Designing a small binder for the LexA repressor

An exposed β-strand poses a double chemical problem: its backbone offers hydrogen bonds that need precisely aligned partners, while its side chains mix oily patches with charges. Such is the site here, on the repressor LexA from a Chlamydiia bacterium. All structures and binding effects below are computed predictions, with no laboratory measurement behind them.

The target: MHGLTQKQRTLLDFIKQCDAMPSYRTIQRKFAYASVSTVAGHIAALKKKGYLPLPKTEDGACSVPIIGVFAEGKPLELNVRSTSVVWTAKRRETLYALHVQSAQEHILEGDILVIATSTEPCDQMLCLVEIDGNAHLRRTALEGPYIRLVALSGEEQIVAKDDIIIRAHILEIIRRL

The starting 63-residue minibinder: MRLYVHARPLPRGWRAIDVVDEDGRILARILIDPDGDAWLRIAMPGTSLPREKNPSRFRFPRR

Predicted complex (target, then binder):
Amino acid sequence: MHGLTQKQRTLLDFIKQCDAMPSYRTIQRKFAYASVSTVAGHIAALKKKGYLPLPKTEDGACSVPIIGVFAEGKPLELNVRSTSVVWTAKRRETLYALHVQSAQEHILEGDILVIATSTEPCDQMLCLVEIDGNAHLRRTALEGPYIRLVALSGEEQIVAKDDIIIRAHILEIIRRL
Amino acid sequence: MRLYVHARPLPRGWRAIDVVDEDGRILARILIDPDGDAWLRIAMPGTSLPREKNPSRFRFPRR
């Protein structure tokens, strides 16, 4: 639960649509509040609850939360309390990131995976999938009631659709040099 | 496949080195900040990196 009143949620959604923080007078007029002090109260509540300020969006960039750790063949470790972020180019999708503990081929320990959530198979993109509770990176192709999986190594596997959870598409990796 | 390497200066002392394919898709980028620290970005299969307009604003967590 976010802990916001409906008015506060509506205000937050409006602020998210703006290129810059709107003035209190703009907010007062938009929502027909009786006074600027009412607006100030709502803004203070959003700040106290941690919804404001919004992460800074510099030109062409957005903050992407690092939400966990990926290790090939092991359960995905998610840390929803993490405050760590990576800044990357702004994209239309909502993005998340994972630290790589271990992976295959050219993806190395210490890399950051930038992912976009999706449940859709994609044979042209690397997907984050879960099989028997373990996380893997695979290209995925729908084949009737089955999904064909192709690892970065080239290894192929076929699983029933019910035996796999597709979590995300992998957009890029980022590596400190 | 033929790849092209394109080095360019960016605002506020940043530099970028792009690796670009024959269709103009950016497959990898090295970003170098004014202090000389560098980050490699690699596009995964089926995607490409967006064109960098002002990469001097990108920051990454410390190790």
């Amino acid at each position: 639960m976010h802990g916001l009143t409906q008015k506060q949620r509506t205000l937050l959604d409006f602020i998210k649509q703006c290129d810059a923080m709107p003035s209190y007078r703009t907010i007062q007029r938009k929502f027909a509040y009786a006074s600027v002090s009412t607006v100030a109260g709502h803004i203070a509540a959003l700040k106290k609850k941690g919804y404001l300020p919004l992460p800074k969006t510099e030109d062409g960039a957005c903050s992407v939360p690092i939400i966990g750790v990926f290790a090939e063949g092991k359960p995905l470790e998610l840390n929803v309390r993490s405050t760590s972020v990576v800044w990357t180019a702004k994209r239309r999708e909502t993005l998340y990131a994972l630290h790589v503990q271990s992976a295959q081929e050219h993806i190395l320990e210490g890399d950051i995976l930038v992912i976009a959530t999706s449940t859709e198979p994609c044979d042209q993109m690397l997907c984050l999938v879960e099989i028997d509770g373990n996380a893997h990176l695979r290209r995925t192709a729908l084949e009737g009631p089955y999904i064909r999986l192709v690892a970065l190594s080239g290894e192929e596997q076929i699983v029933a659709k019910d035996d796999i959870i597709i979590r995300a598409h992998i957009l890029e990796i980022i590596r400190r040099l | 496949m033929r790849l092209y390497v394109h080095a360019r200066p960016l605002p506020r002392g940043w530099r970028a080195i792009d690796v670009v394919d024959e269709d103009g898709r950016i497959l990898a980028r090295i970003l170098i900040d004014p202090d000389g620290d560098a980050w490699l970005r690699i596009a995964m299969p089926g995607t490409s990196l967006p064109r960098e307009k002002n990469p001097s604003r990108f920051r990454f967590p410390r190790r």

Residues numbered above 63 belong to the target, and lower numbers are the binder's unless I say otherwise. The binder's fourth strand pairs with the target backbone at Ile173, Arg175 and Leu177, and a long loop continues past Leu171 toward Ala89 and Trp87. Each step is compared with the parent sequence, the best design so far.

Ala38Trp + Leu40Asp + Ala43Tyr comes out far behind in the prediction, with no reliable pose. Ala38 and Leu40 hydrogen-bond to the target strand and both touch Leu177, whereas Ala43 only grazes the target. A bulky ring and a carboxylate beside that leucine plausibly spoil the pairing.

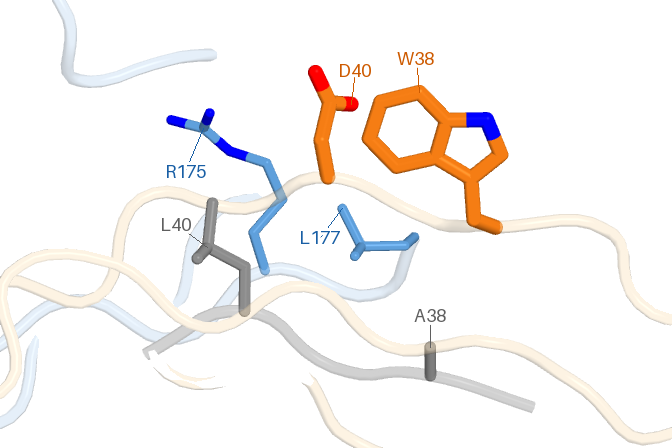
Leu40Asp and Ala38Trp by target Arg175 and Leu177, with old side chains gray, new ones orange and target residues blue. In every panel, a dashed line is a polar contact in that particular model; a bond that most other predictions lack is treated as absent in the text.

Arg41Glu + Phe60Met + Arg63Val also falls far behind, and cannot be placed with confidence. Arg41 bonds to Thr88 and forms a salt bridge with Glu172, so a glutamate would face its own charge. That is my suspect, although the contacts of Phe60 with Ile174 and Arg63 with Arg176 are also at stake.

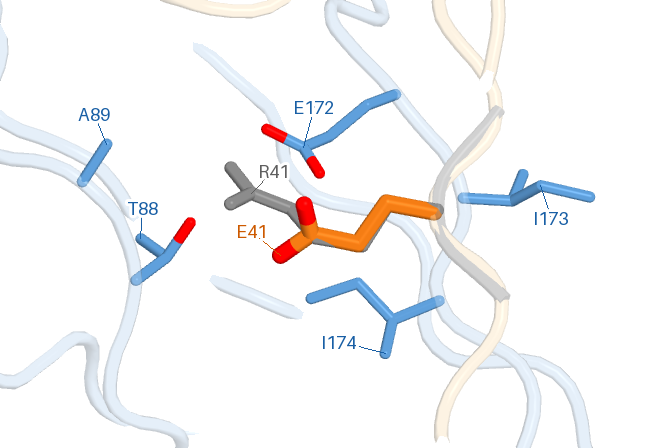
Arg41Glu with target Thr88, Glu172 and Ile174.

With Asp37Leu + Trp39Phe, the prediction comes out level, and the parent sequence stays. Leu37 gives up the salt bridge to Arg176, and the smaller ring at 39 keeps Arg176 but loses Ile174. The shifted pose brings Ser48 and Pro50 to Arg91, which may compensate.

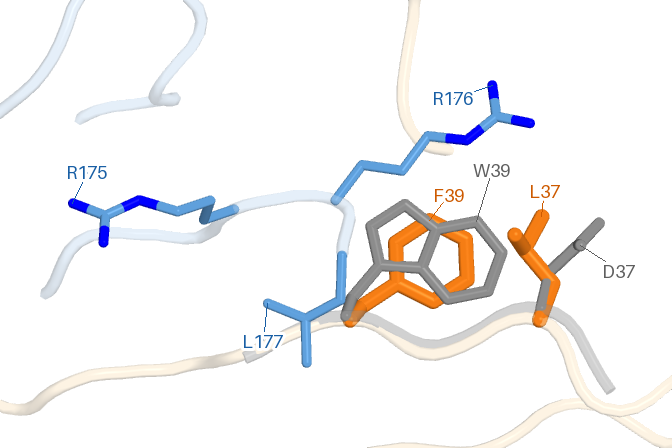
Trp39Phe and Asp37Leu beside target Arg175, Arg176 and Leu177.

Ala38Asp + Phe58Ser lands far behind, without a trustworthy model of the complex. Each swap puts a polar group at a nonpolar contact, Ala38 against Leu177 and Phe58 against Trp87, and either could be costly.

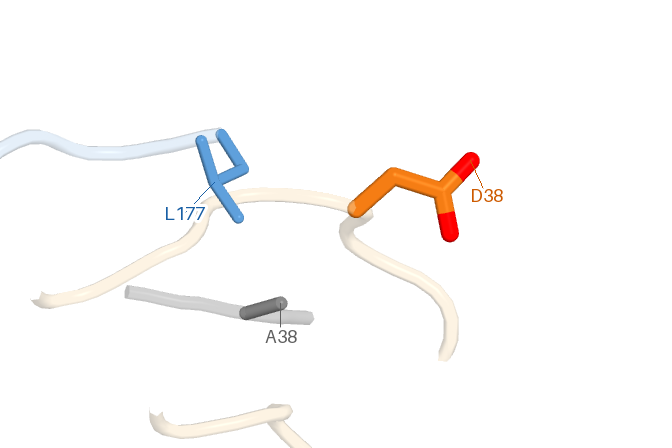
Ala38Asp next to target Leu177.

Ile30Trp + Thr47Met + Arg59Lys comes out far behind too, its pose uncertain. Ile30 rests against Leu177 and Thr47 against Leu171, so larger side chains may crowd those spots. Arg59 only brushes Val86 and Trp87 in this parent.

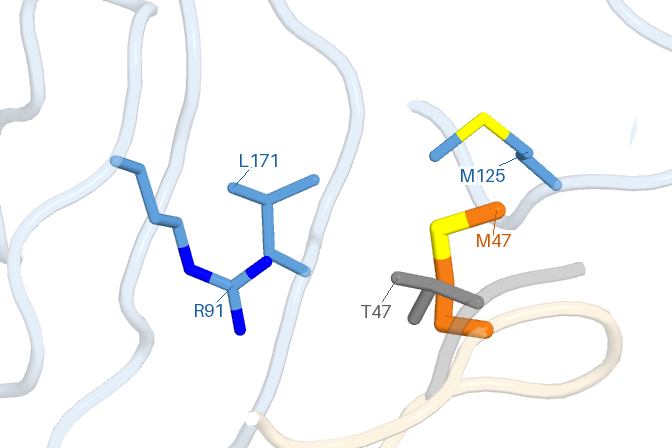
Thr47Met among target Arg91, Met125 and Leu171.

The prediction puts Pro45Glu + Pro50Ser far behind. Glu45 turns a marginal contact into a salt bridge with Arg139, but Ser50 leaves Ala89, and in the shifted pose Met44 loses Ile173. Removing both prolines may loosen the loop more than new polar contacts can repay.

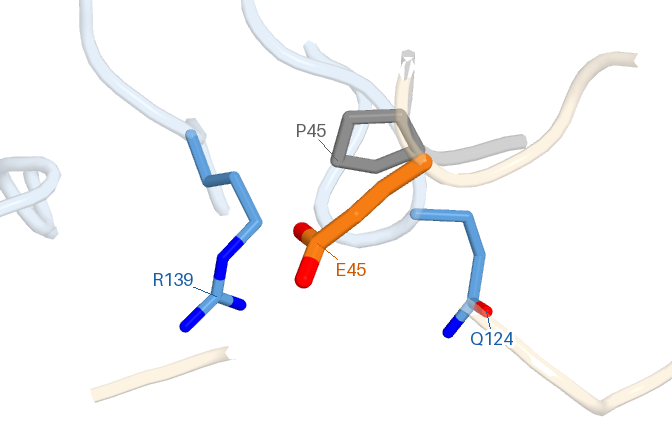
Pro45Glu with target Gln124 and Arg139.

Asp37Asn + Met44Ile + Pro50Val ends up far behind, with no dependable placement. The swaps touch the Arg176 salt bridge, the Ala89 contact and Met44, which lies along Ile170 through Ile173 and bonds to the Leu171 backbone. Branched isoleucine may lack methionine's flexible reach.

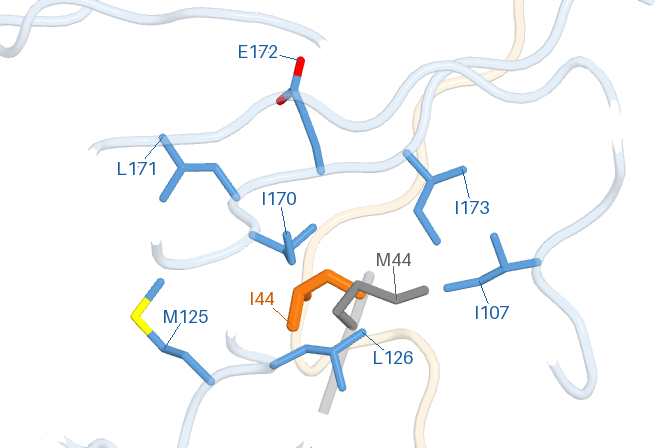
Met44Ile against target Ile170, Leu171, Glu172 and Ile173.

Ile42Arg + Ala43Gln + Met44Arg comes out behind, in a different pose. Ile42 had met Ile173 through both backbone and side chain. Now Gln43 has no lasting contact and the arginines merely skim the target's Asp19 and Glu58, suggesting that the oily patch rejects these charges.

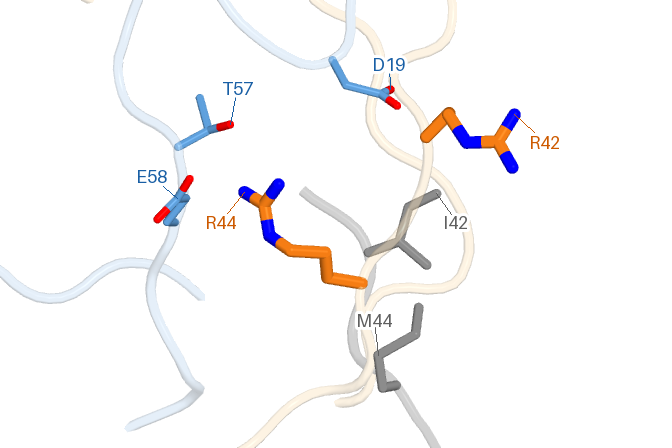
Met44Arg and Ile42Arg near target Asp19, Thr57 and Glu58.

His6Glu + Asp37Asn comes out ahead in the prediction and becomes the parent sequence. Position 6 stays away from the target, and Asn37 only grazes Arg176, so that salt bridge looks dispensable. As the pose adjusts, Phe58 reaches Ile174 and Phe60 adds Ile112 and Arg176. Neither swap can be credited alone.

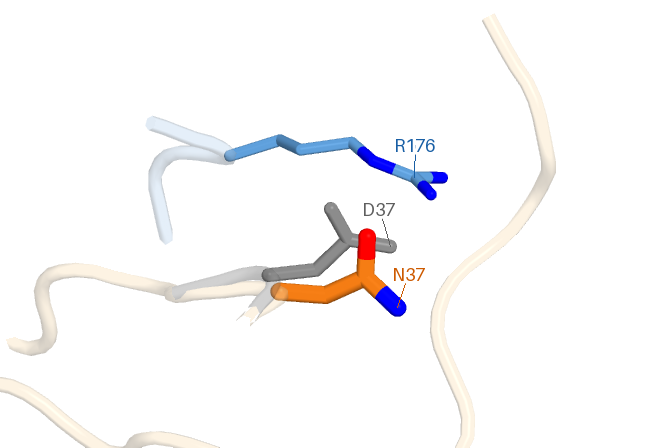
Asp37Asn beside target Arg176.

Pro9Glu + Leu40Gln + Phe60Val moves ahead of that design and is carried forward in turn. Position 9 makes no lasting contact, and Gln40 keeps leucine's hold on Arg175 and Leu177. Val60 trades the ring's packing for a backbone hydrogen bond to Arg176, while Glu52 gains Ala89 and Pro61 gains Val85. Perhaps a smaller residue lets the tail settle better.

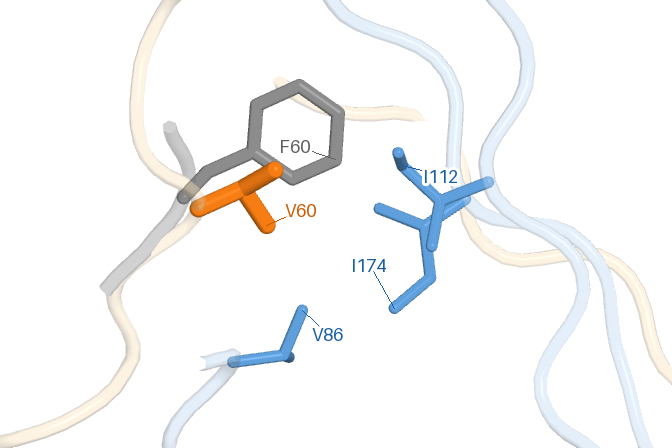
Phe60Val with target Val86, Ile112 and Ile174.

Trp39Asn + Arg59Leu + Pro61Phe drops far behind, yielding no credible pose. In the parent, Trp39 covers Arg175 and Arg176, Arg59 pairs its backbone with Trp87, and Pro61 sits against Ile66 and Val85. Asparagine offers little of an aromatic ring's surface, but the tail swaps could matter as much.

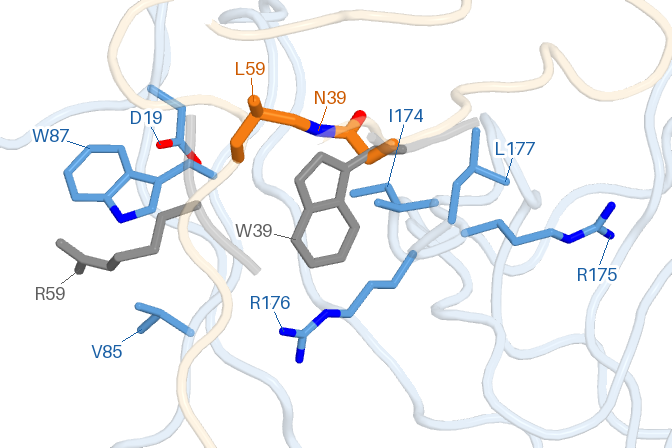
Trp39Asn and Arg59Leu with target Trp87, Arg175 and Arg176.

Pro45Ser + Glu52Asp comes out behind. Ser45 gains a hydrogen bond to the Gln124 backbone, and the shorter Asp52 moves from Ala89 to bond with Thr88. Meanwhile Arg41 loses Thr88 and Arg59 loses its backbone pairing with Trp87, so the new bonds seem a poor exchange.

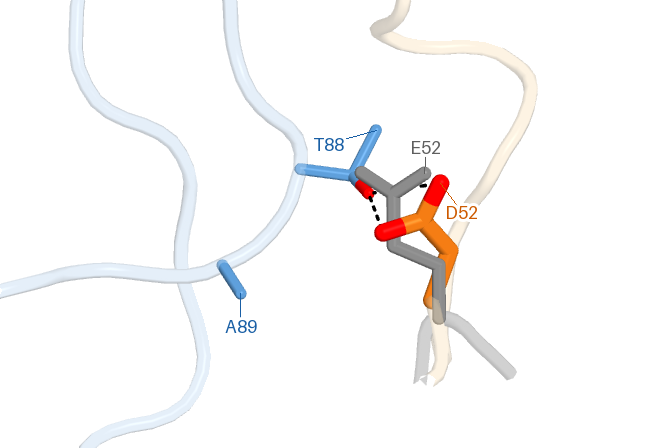
Glu52Asp beside target Thr88 and Ala89.

For Leu49Ile + Arg59Met + Arg62Phe, the predicted result is far behind. Ile49 still touches Glu172, and Phe62 exchanges an awkward approach to positive Arg176 for contact with Ile112. Yet Met59 lets go of the Trp87 backbone, Val60 loses its bond to Arg176 and Pro61 leaves Ile66. The tail's displacement probably outweighs the local gain.

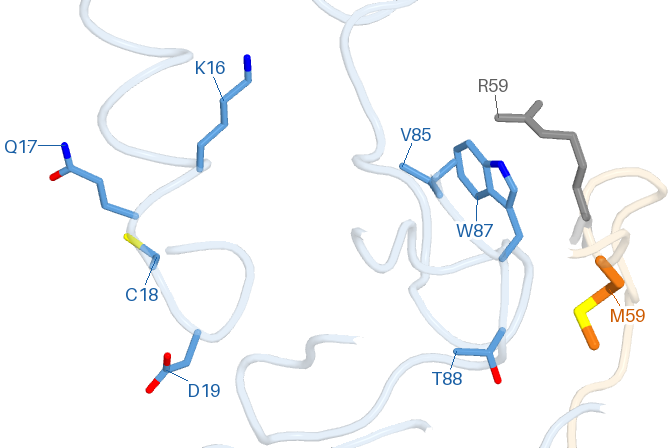
Arg59Met near target Val85, Trp87 and Thr88.

Gln40Leu + Ser56Glu + Val60Leu finishes behind. Leu40 makes the same contacts as glutamine, and position 56 stays clear of the target. Leu60 packs much as phenylalanine did, against Ile112, Ile174 and Arg176, but forfeits the backbone bond, while Ile30 loses Leu177. This fits a preference for a small residue at 60 without proving it.

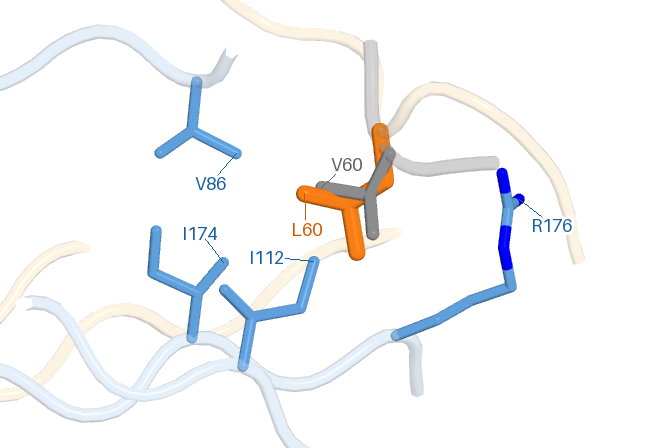
Val60Leu among target Ile112, Ile174 and Arg176.

Pro61Trp + Arg63His comes out far behind in the prediction. Trp61 keeps Val85 but loses Ile66, and position 63 remains peripheral. Although Asn37 gains a hydrogen bond to Arg176, Val60 loses its own and Arg41 leaves Ile174. Proline's compact, rigid ring may be what positions this stretch.

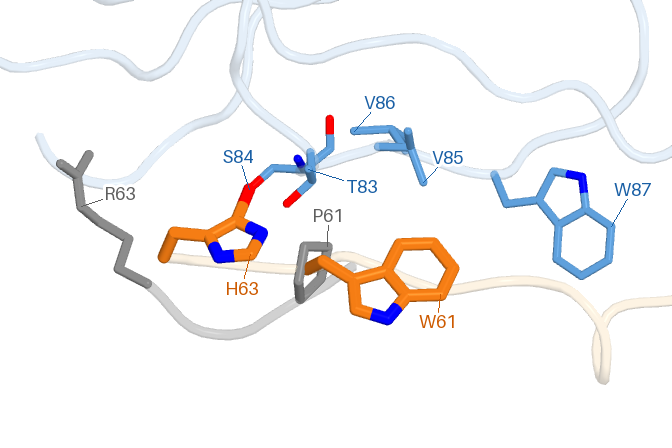
Pro61Trp and Arg63His along target Thr83 to Trp87.

Ile42Val + Arg63Glu falls behind. Val42 retains the backbone bond to Ile173 but, one carbon shorter, loses the side-chain contact. Glu63 gains a backbone bond to His99, apparently too little in a shifted pose that also separates Ile30 from Leu177 and Arg41 from Thr88.

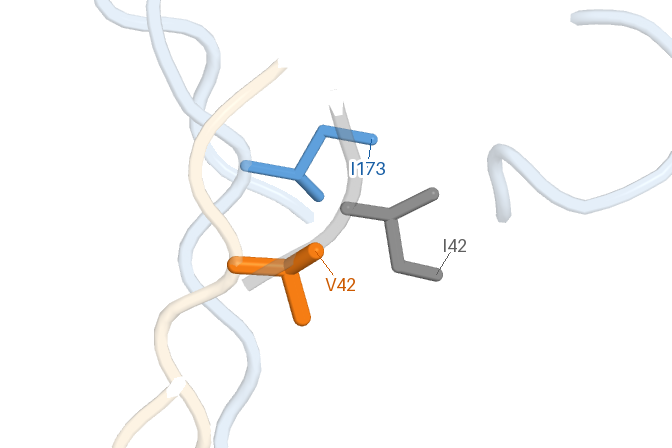
Ile42Val opposite target Ile173.

Arg12Ala + Pro50Ala + Phe58Leu is predicted far behind, and its position on the target is unresolved. Arg12 has no steady partner, but Pro50 lies against Ala89 and Arg91, and Phe58 against Ile174. Lost loop rigidity or lost aromatic surface could explain the result.

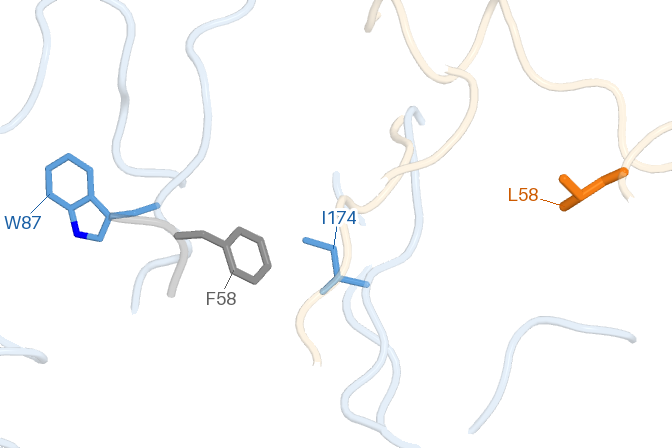
Phe58Leu with target Trp87 and Ile174.

Ile42Val + Met44Ser comes out far behind. Val42 again loses its packing with Ile173. Ser44 keeps the Leu171 backbone bond and adds one to Ile170, but no longer reaches Glu172 or Ile173. The setback exceeds the earlier one with Val42, suggesting that methionine's nonpolar reach matters.

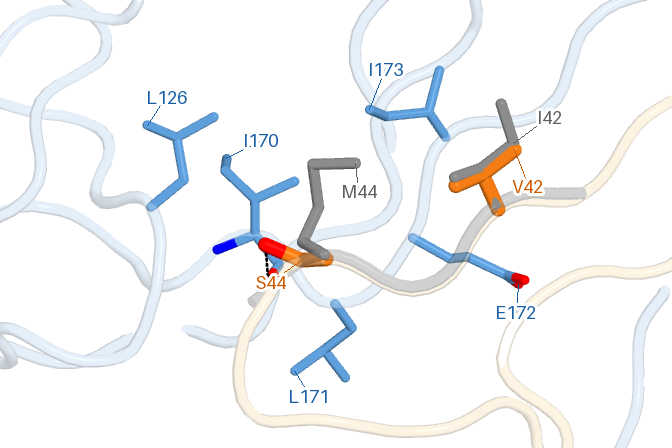
Met44Ser and Ile42Val facing target Ile170 to Ile173.

The best design carries His6Glu + Pro9Glu + Asp37Asn + Leu40Gln + Phe60Val. It comes out far ahead of the start in the prediction, with a confidently modelled interface.

Its sequence: MRLYVEARELPRGWRAIDVVDEDGRILARILIDPDGNAWQRIAMPGTSLPREKNPSRFRVPRR

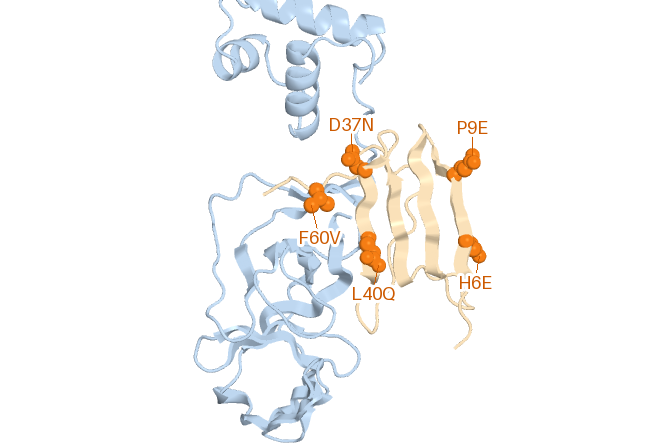
The final complex, with the target pale blue, the binder pale orange and side chains changed from the start as orange spheres.

The predictions favor a binder that preserves backbone pairing from positions 38, 40, 42 and 44 to target Leu177, Arg175, Ile173 and Leu171. They favor a small Ala38 and aliphatic Ile30 beside Leu177, an aromatic ring at 39, arginine at 41 facing Glu172, and full-length nonpolar Ile42 and Met44 over Ile173. Glutamine serves at 40, and 37 needs no charge. In the loop and tail, the preferred set is Pro45, Pro50, Phe58, Arg59 against Trp87, a small Val60 and Pro61.

What to avoid, on these predictions, is charge or extra bulk at 38, an acid at 40 or 41, shorter or charged side chains at 42 and 44, and large rings at 61. New polar contacts bring no predicted gain here when established backbone bonds or packing are lost with them. Since every step combines swaps, each single-residue preference remains an inference.